# Designing a Minibinder Against a DUF4251 Domain-Containing Protein

The target is a DUF4251 domain-containing protein from Bacteroidota.

Target sequence: MITAISLRRLLLPVLLISSFTNLEAQSDTAVVRQQVEARKYTFIAQNAMPMRGRTVQLTSLYDLKITGDSVISALPYYGRAYSAPVNPSENGLNFTSVSFDYQVKYRKKRWEVSIKPKDVQRVSEMNLIIYSNGRASLQVTSNDRQPISFNGVLSSK

Starting binder sequence: DEKEEILEQAYDFIEWFVENMLQGLSPEEKREYAENHAEMLRFFFGEDFTEEEMEEIIEELYRQALQ

A model of the two together, with the target as the first chain:
Amino acid sequence: MITAISLRRLLLPVLLISSFTNLEAQSDTAVVRQQVEARKYTFIAQNAMPMRGRTVQLTSLYDLKITGDSVISALPYYGRAYSAPVNPSENGLNFTSVSFDYQVKYRKKRWEVSIKPKDVQRVSEMNLIIYSNGRASLQVTSNDRQPISFNGVLSSK
Amino acid sequence: DEKEEILEQAYDFIEWFVENMLQGLSPEEKREYAENHAEMLRFFFGEDFTEEEMEEIIEELYRQALQ
């Protein structure tokens, strides 16, 4: 079932899966690793991708901040018909959690971060996928509404 | 070198997306959600690839999503 390569191009081991450990991973990986392991970073959302309807380009500052002891979310929610909301905070993902589970896996040159707030009613899990170049996506899962994803970048703060 | 790593990241994201975000969706829901993620792939990786290369990546997204 896993088809990572276009069948129209059967090139000799185009997937050079051999490790290139001497070159590209070290500086970017070390910076992101430090941020994620120290739990001190900000995800700045650039687009929202609801389960249904079109991607929404975000023109205001929306972010998820991890500050060691807190998860501070200031994100919009879109879960019905696609239109720009007049007041995104009415249906938003705005909260501060001070009690959450935080788990990190590094695999396939990315961090998979799971955040499960224990003191927030509507959000059950937030999953971040973070690449060494600082590009990231966030998936937010709720018990009472459709999931929503965000594309964005990690801030080095 | 760096471009090959970014290509691998794009395909790994596609595999993750199909496995984790499309389960249980109807074919129409899969199509809609994949279309949004084609736009995300262009936003996320479009600066690293030619339009032709991006079309191949997006074709793979649709192939895996709509099986």

Every structure and every binding outcome here is computed; nothing was measured in the laboratory.

## 1. Met21 to Leu

Q: The starting design is the first parent, the design each variant is compared with. Met21 sits near the end of binder helix 1. What does Met21 to Leu do?

A: The edit is predicted to be neutral, so the parent stays. Met21 packs against target Gln139, and Leu21 does the same. Both side chains are nonpolar and similar in size, which probably explains the small effect.

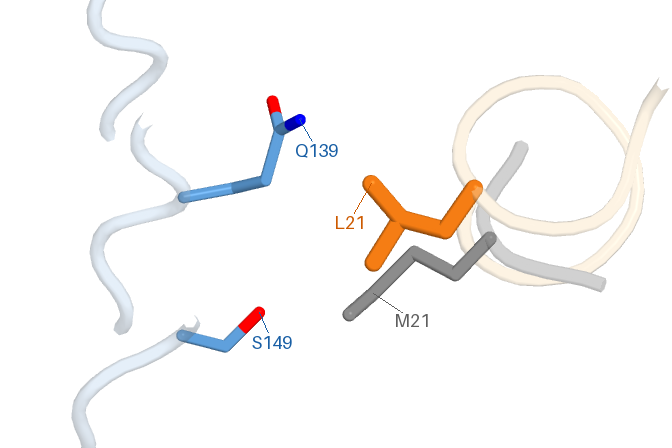
Met21 to Leu near target Gln139 and Ser149, with the old side chain gray, the new one orange and the target's residues blue. Throughout, dashed lines are the polar contacts of just the one model drawn; only those that persist from model to model count as bonds in the text.

## 2. Asn20 to Arg, Phe43 to Leu and Phe44 to Tyr

Q: One edit falls on helix 1 and two on helix 2. How does the triple variant compare?

A: It scores far above the parent and replaces it. Asn20 hardly meets the target, while Arg20 packs on Gln139. Residue 43 moves from target Gln46 to Thr55. Tyr44 keeps Arg135 and Asn151 and adds a side-chain hydrogen bond to the backbone of Gly152, a bond Phe cannot make. The whole pose also shifts, so the gain can't be assigned to any one edit.

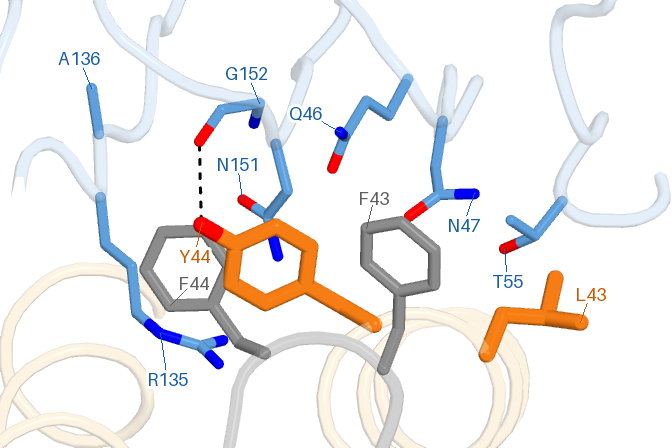
Phe44 to Tyr and Phe43 to Leu, near target Gln46, Asn47, Thr55, Arg135, Ala136, Asn151 and Gly152.

## 3. Met21 to Leu, in the new parent

Q: The edit from the first trial returns in a binder that now sits differently. Does the setting matter?

A: This time the variant ranks better, and it becomes the parent. Leu21 keeps target Gln139 and Pro147 and also reaches Met51. A nonpolar side chain suits that greasy neighbor, which may contribute. Elsewhere, binder Glu32 loses a salt bridge with target Arg52, so the contacts do not all point one way.

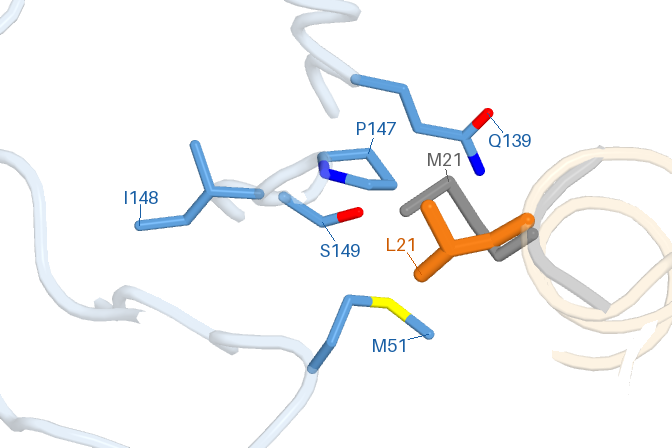
Met21 to Leu, near target Met51, Gln139, Pro147, Ile148 and Ser149.

## 4. Gln9 to Ile

Q: Gln9, on helix 1, packs on target Tyr131 and hydrogen-bonds to Asn133. What if it becomes a purely nonpolar Ile?

A: Binding is predicted to be essentially unchanged, and the parent stays. Ile9 gives up the bond to Asn133 but still packs on Tyr131. Losing a polar contact while keeping a nonpolar one against an aromatic ring may roughly balance out.

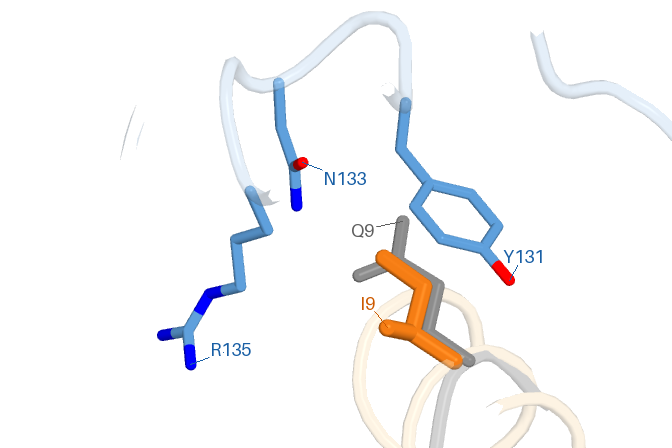
Gln9 to Ile, near target Tyr131, Asn133 and Arg135.

## 5. Phe13 to Tyr

Q: Phe13, in the middle of helix 1, packs among target Ile129, Tyr131, Ala136, Ser137 and Asn151. Tyr differs from it by one hydroxyl. Is that tolerated?

A: By the model, this variant is far less likely to bind, and the parent stays. The prediction no longer places residue 13 with confidence, so its new contacts can't be read. One inference is that the added polar hydroxyl fits poorly in a crowded, partly nonpolar spot.

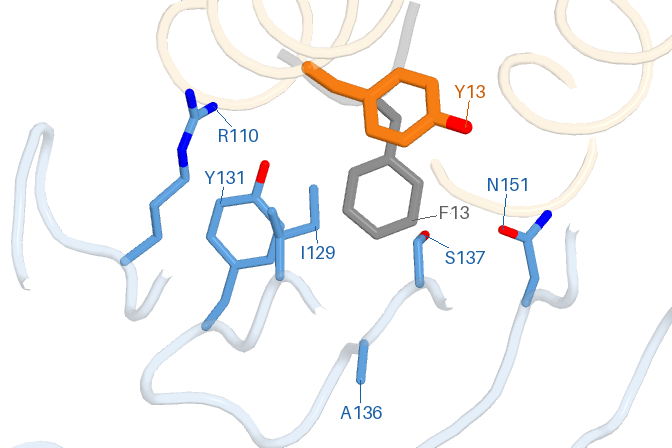
Phe13 to Tyr, near target Arg110, Ile129, Tyr131, Ala136, Ser137 and Asn151.

## 6. Trp16 to Tyr

Q: Trp16, one helical turn further along, packs on target Asn127, Ile129 and Gln139, and its backbone hydrogen-bonds to Gln139. Can a smaller aromatic stand in?

A: Tyr16 is predicted to diminish binding greatly, leaving the parent in place. Only the packing on Ile129 remains, and neighboring Phe13 loses several contacts too. The smaller ring probably covers too little of this surface.

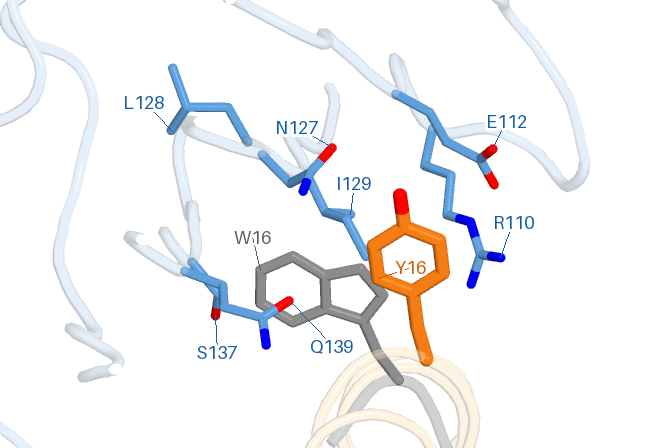
Trp16 to Tyr, near target Arg110, Glu112, Asn127, Leu128, Ile129, Ser137 and Gln139.

## 7. His37 to Phe

Q: His37, on helix 2, packs on target Met49, Pro50, Arg54 and Thr55, and hydrogen-bonds to Thr55 and to the backbone of Pro50, Gly53 and Thr55. What does Phe do here?

A: The variant ranks worse, and the parent is kept. Phe37 still packs on Met49 but makes none of those hydrogen bonds. Phe has no polar group to offer this loop, a likely reason for the loss.

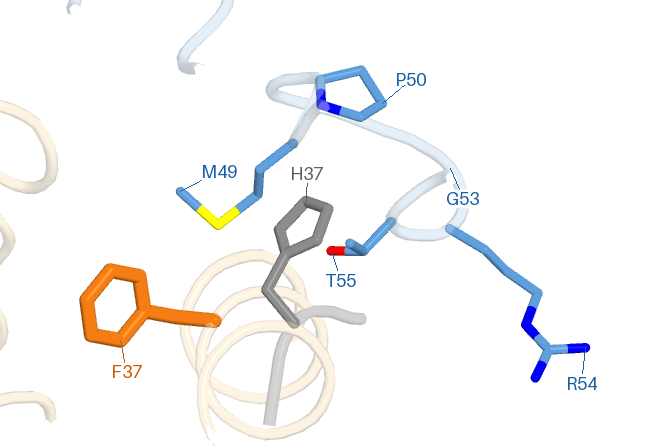
His37 to Phe, near target Met49, Pro50, Gly53, Arg54 and Thr55.

## 8. Phe13 to Tyr, Phe17 to Met, Arg20 to Lys and His37 to Glu

Q: Three edits line helix 1 and one sits on helix 2. How does the set fare?

A: It scores far below the parent, which stays. None of the four new side chains is placed confidently, so the contacts explain little. Phe13 to Tyr alone already gives a large predicted loss, which may be enough to account for this one; the other three edits can't be judged separately.

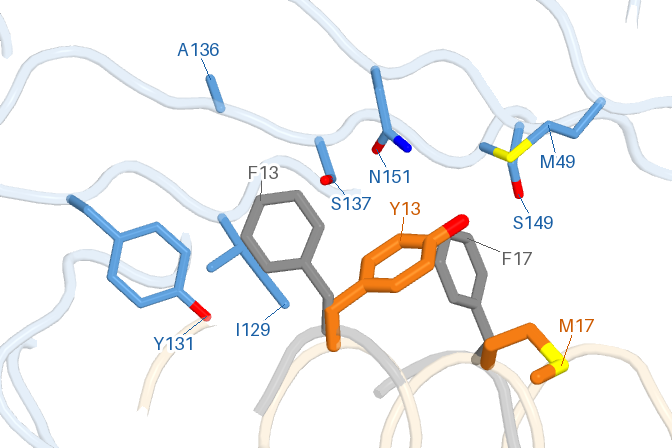
Phe13 to Tyr and Phe17 to Met, near target Met49, Ile129, Tyr131, Ala136, Ser137, Ser149 and Asn151.

## 9. Phe13 to Leu, Tyr44 to Phe and Asp48 to Gly

Q: Here residue 13 stays nonpolar but shrinks, residue 44 loses its hydroxyl, and residue 48, late in helix 2, loses its charge. What follows?

A: The combination is predicted to be strongly deleterious, and the parent remains. Leu13 makes only slight contact with the target, Phe44 loses its side-chain hydrogen bonds to the backbone of Ala136 and Gly152, and Gly48 cannot form Asp48's salt bridge with target Arg135. The lost charge pairing may hurt, but the three effects are not separated.

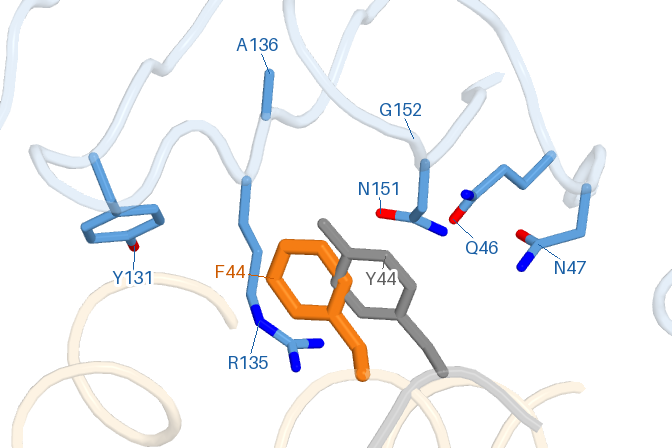
Tyr44 to Phe, near target Gln46, Asn47, Tyr131, Arg135, Ala136, Asn151 and Gly152.

## 10. Asn36 to Pro

Q: Asn36 lies within helix 2, packs on target Gly53 and Arg54, and shares a backbone-to-backbone hydrogen bond with Thr55. Can Pro replace it?

A: Far worse, by the model's ranking, so the parent is unchanged. Residue 36 is no longer placed confidently. Pro is generally a poor fit inside a helix, so the edit may disturb helix 2 itself as well as the contact with Thr55.

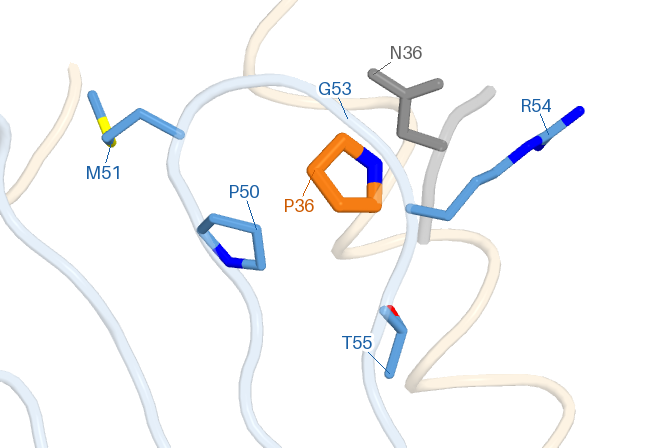
Asn36 to Pro, near target Pro50, Met51, Gly53, Arg54 and Thr55.

## 11. His37 to Phe, Tyr44 to Phe and Asp48 to Leu

Q: All three edits fall on helix 2, and each swaps a polar or charged side chain for a nonpolar one. What happens?

A: Binding becomes far less likely in the prediction, and the parent stays. None of the new side chains has a dependable position. His37 to Phe is unfavorable alone, though by a smaller margin; losing Asp48's charge opposite Arg135 may add to it, but this variant can't show that.

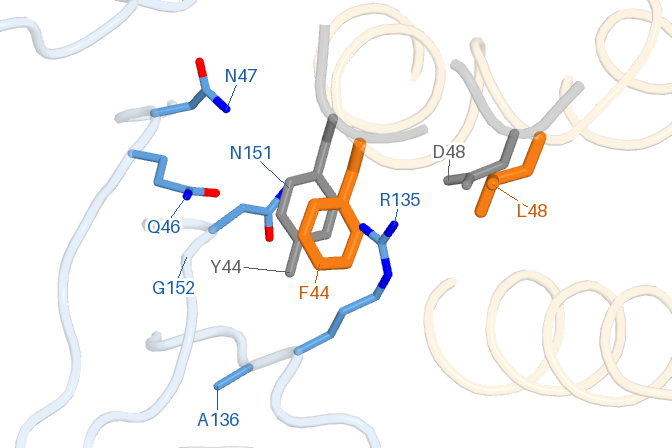
Tyr44 to Phe and Asp48 to Leu, near target Gln46, Asn47, Arg135, Ala136, Asn151 and Gly152.

## 12. Glu5 to Gln, Gln9 to Ile, Phe13 to Leu and Phe17 to Asn

Q: Four edits run along helix 1, two of them seen before in other settings. How does the set compare?

A: It is predicted to boost binding by a large margin and becomes the new parent. Gln5 gains contacts with target Ser132 and Asn133, and Asn17 hydrogen-bonds to Gln139. Ile9 and Leu13 both pack on Tyr131, though Leu13 touches less than Phe13 did. Binder Asp12 also gains a salt bridge with target Arg110, a pairing of opposite charges that may help. Gln9 to Ile is neutral alone in the earlier parent; no single edit earns the credit.

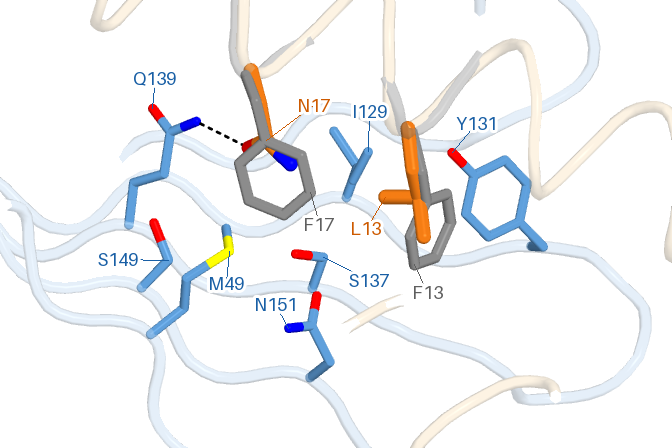
Phe13 to Leu and Phe17 to Asn, near target Met49, Ile129, Tyr131, Ser137, Gln139, Ser149 and Asn151.

## 13. Glu19 to Asp, Arg20 to Lys and Tyr44 to Phe

Q: Two edits keep their charge, and the third removes a hydroxyl. Are such mild swaps harmless?

A: This variant scores below the parent, which is kept. Lys20 holds on to Gln139 but loses Asn127 and the hydrogen bond to Gln139. Phe44 keeps its packing but not its side-chain hydrogen bonds to the backbone of Ala136 and Gly152. Fewer polar contacts may explain the drop, with the shares unknown.

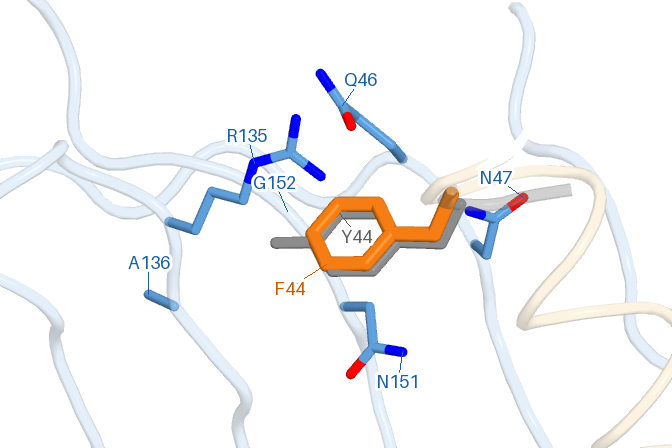
Tyr44 to Phe, near target Gln46, Asn47, Arg135, Ala136, Asn151 and Gly152.

## 14. Ile9 to Phe, Asp12 to Gln and Glu32 to Ile

Q: One edit enlarges a nonpolar side chain, and two remove negative charges. What is the result?

A: Strongly deleterious, the model predicts, and the parent stays. Phe9 actually touches more of the target, adding Ile129, Arg135 and Ala136. However, the salt bridges from Asp12 to target Arg110 and from Glu32 to Arg52 both vanish, a plausible cause given those positive partners.

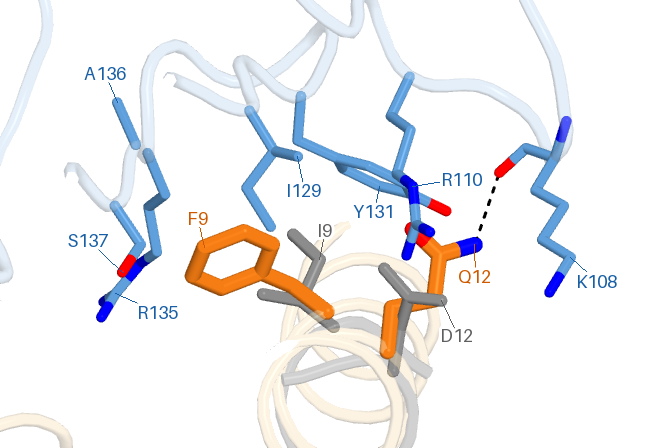
Asp12 to Gln and Ile9 to Phe, near target Lys108, Arg110, Ile129, Tyr131, Arg135, Ala136 and Ser137.

## 15. Leu13 to Phe, Trp16 to Phe and Glu32 to Asp

Q: Phe returns at position 13, while Trp16 and Glu32 shrink. Does the extra packing pay?

A: It ranks worse, and the parent holds. Phe13 gains many neighbors and Phe16 keeps its own, so packing does not explain the result. Asp32 loses the salt bridge with target Arg52, perhaps because its side chain is shorter, but the cause remains open.

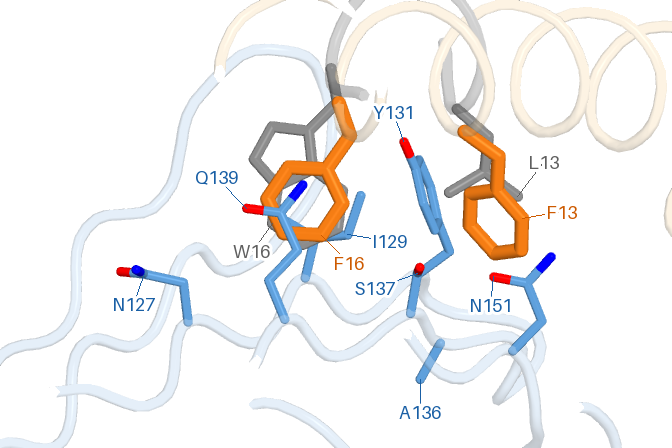
Trp16 to Phe and Leu13 to Phe, near target Asn127, Ile129, Tyr131, Ala136, Ser137, Gln139 and Asn151.

## 16. Glu8 to Thr, Arg20 to Ala and Leu43 to Gln

Q: Two charged side chains on helix 1 and a nonpolar one on helix 2 are replaced. What does the model say?

A: The variant is predicted to diminish binding, so the parent is retained. Thr8 loses the salt bridge with target Lys109, Ala20 nearly leaves Gln139, and Gln43 has only light contacts around Thr55. Lost charge and lost reach both seem plausible reasons.

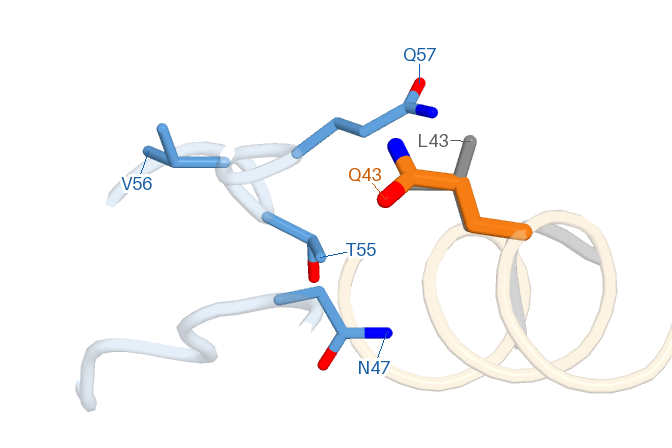
Leu43 to Gln, near target Asn47, Thr55, Val56 and Gln57.

The best design overall is the parent set in trial 12, predicted to bind far better than the start.

Final binder sequence: DEKEQILEIAYDLIEWNVERLLQGLSPEEKREYAENHAEMLRLYFGEDFTEEEMEEIIEELYRQALQ

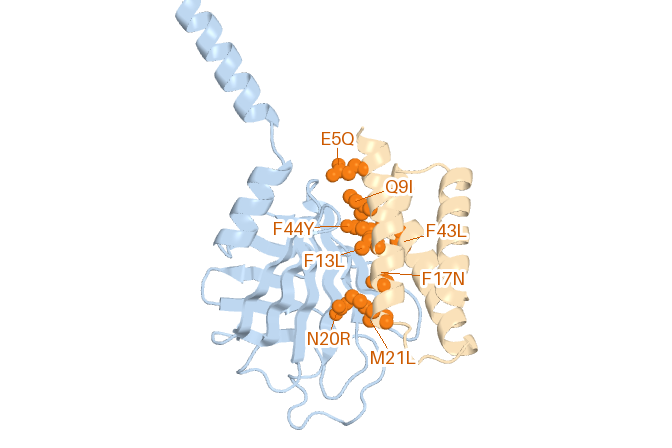
The whole final complex, with the target pale blue, the binder pale orange and the side chains that differ from the start shown as orange spheres.

## What this target wants from a binder

The predictions favor a nonpolar and aromatic core on helix 1. Trp16 is the clearest case: Tyr does badly there alone, and Phe appears only in a losing group. Position 13 should avoid Tyr; Leu belongs to both a winning and a losing set, so its value depends on context. Leu21 helps in one setting and is neutral in another. At position 9, Gln and Ile look equivalent when swapped alone.

Around that core, the target is rich in positive charge, which favors acids: Glu8 for Lys109, Asp12 for Arg110, Glu32 for Arg52 and Asp48 for Arg135. Every variant that removes one of these charges scores lower, but always alongside other edits.

On helix 2, His37 is better than Phe for the polar loop around Thr55, and Asn36 should not become Pro. Tyr44 and Arg20 look worth keeping for their hydrogen bonds, though their replacements were never tested alone. More contact is not a sure guide either: some variants that touch more of the target still rank lower.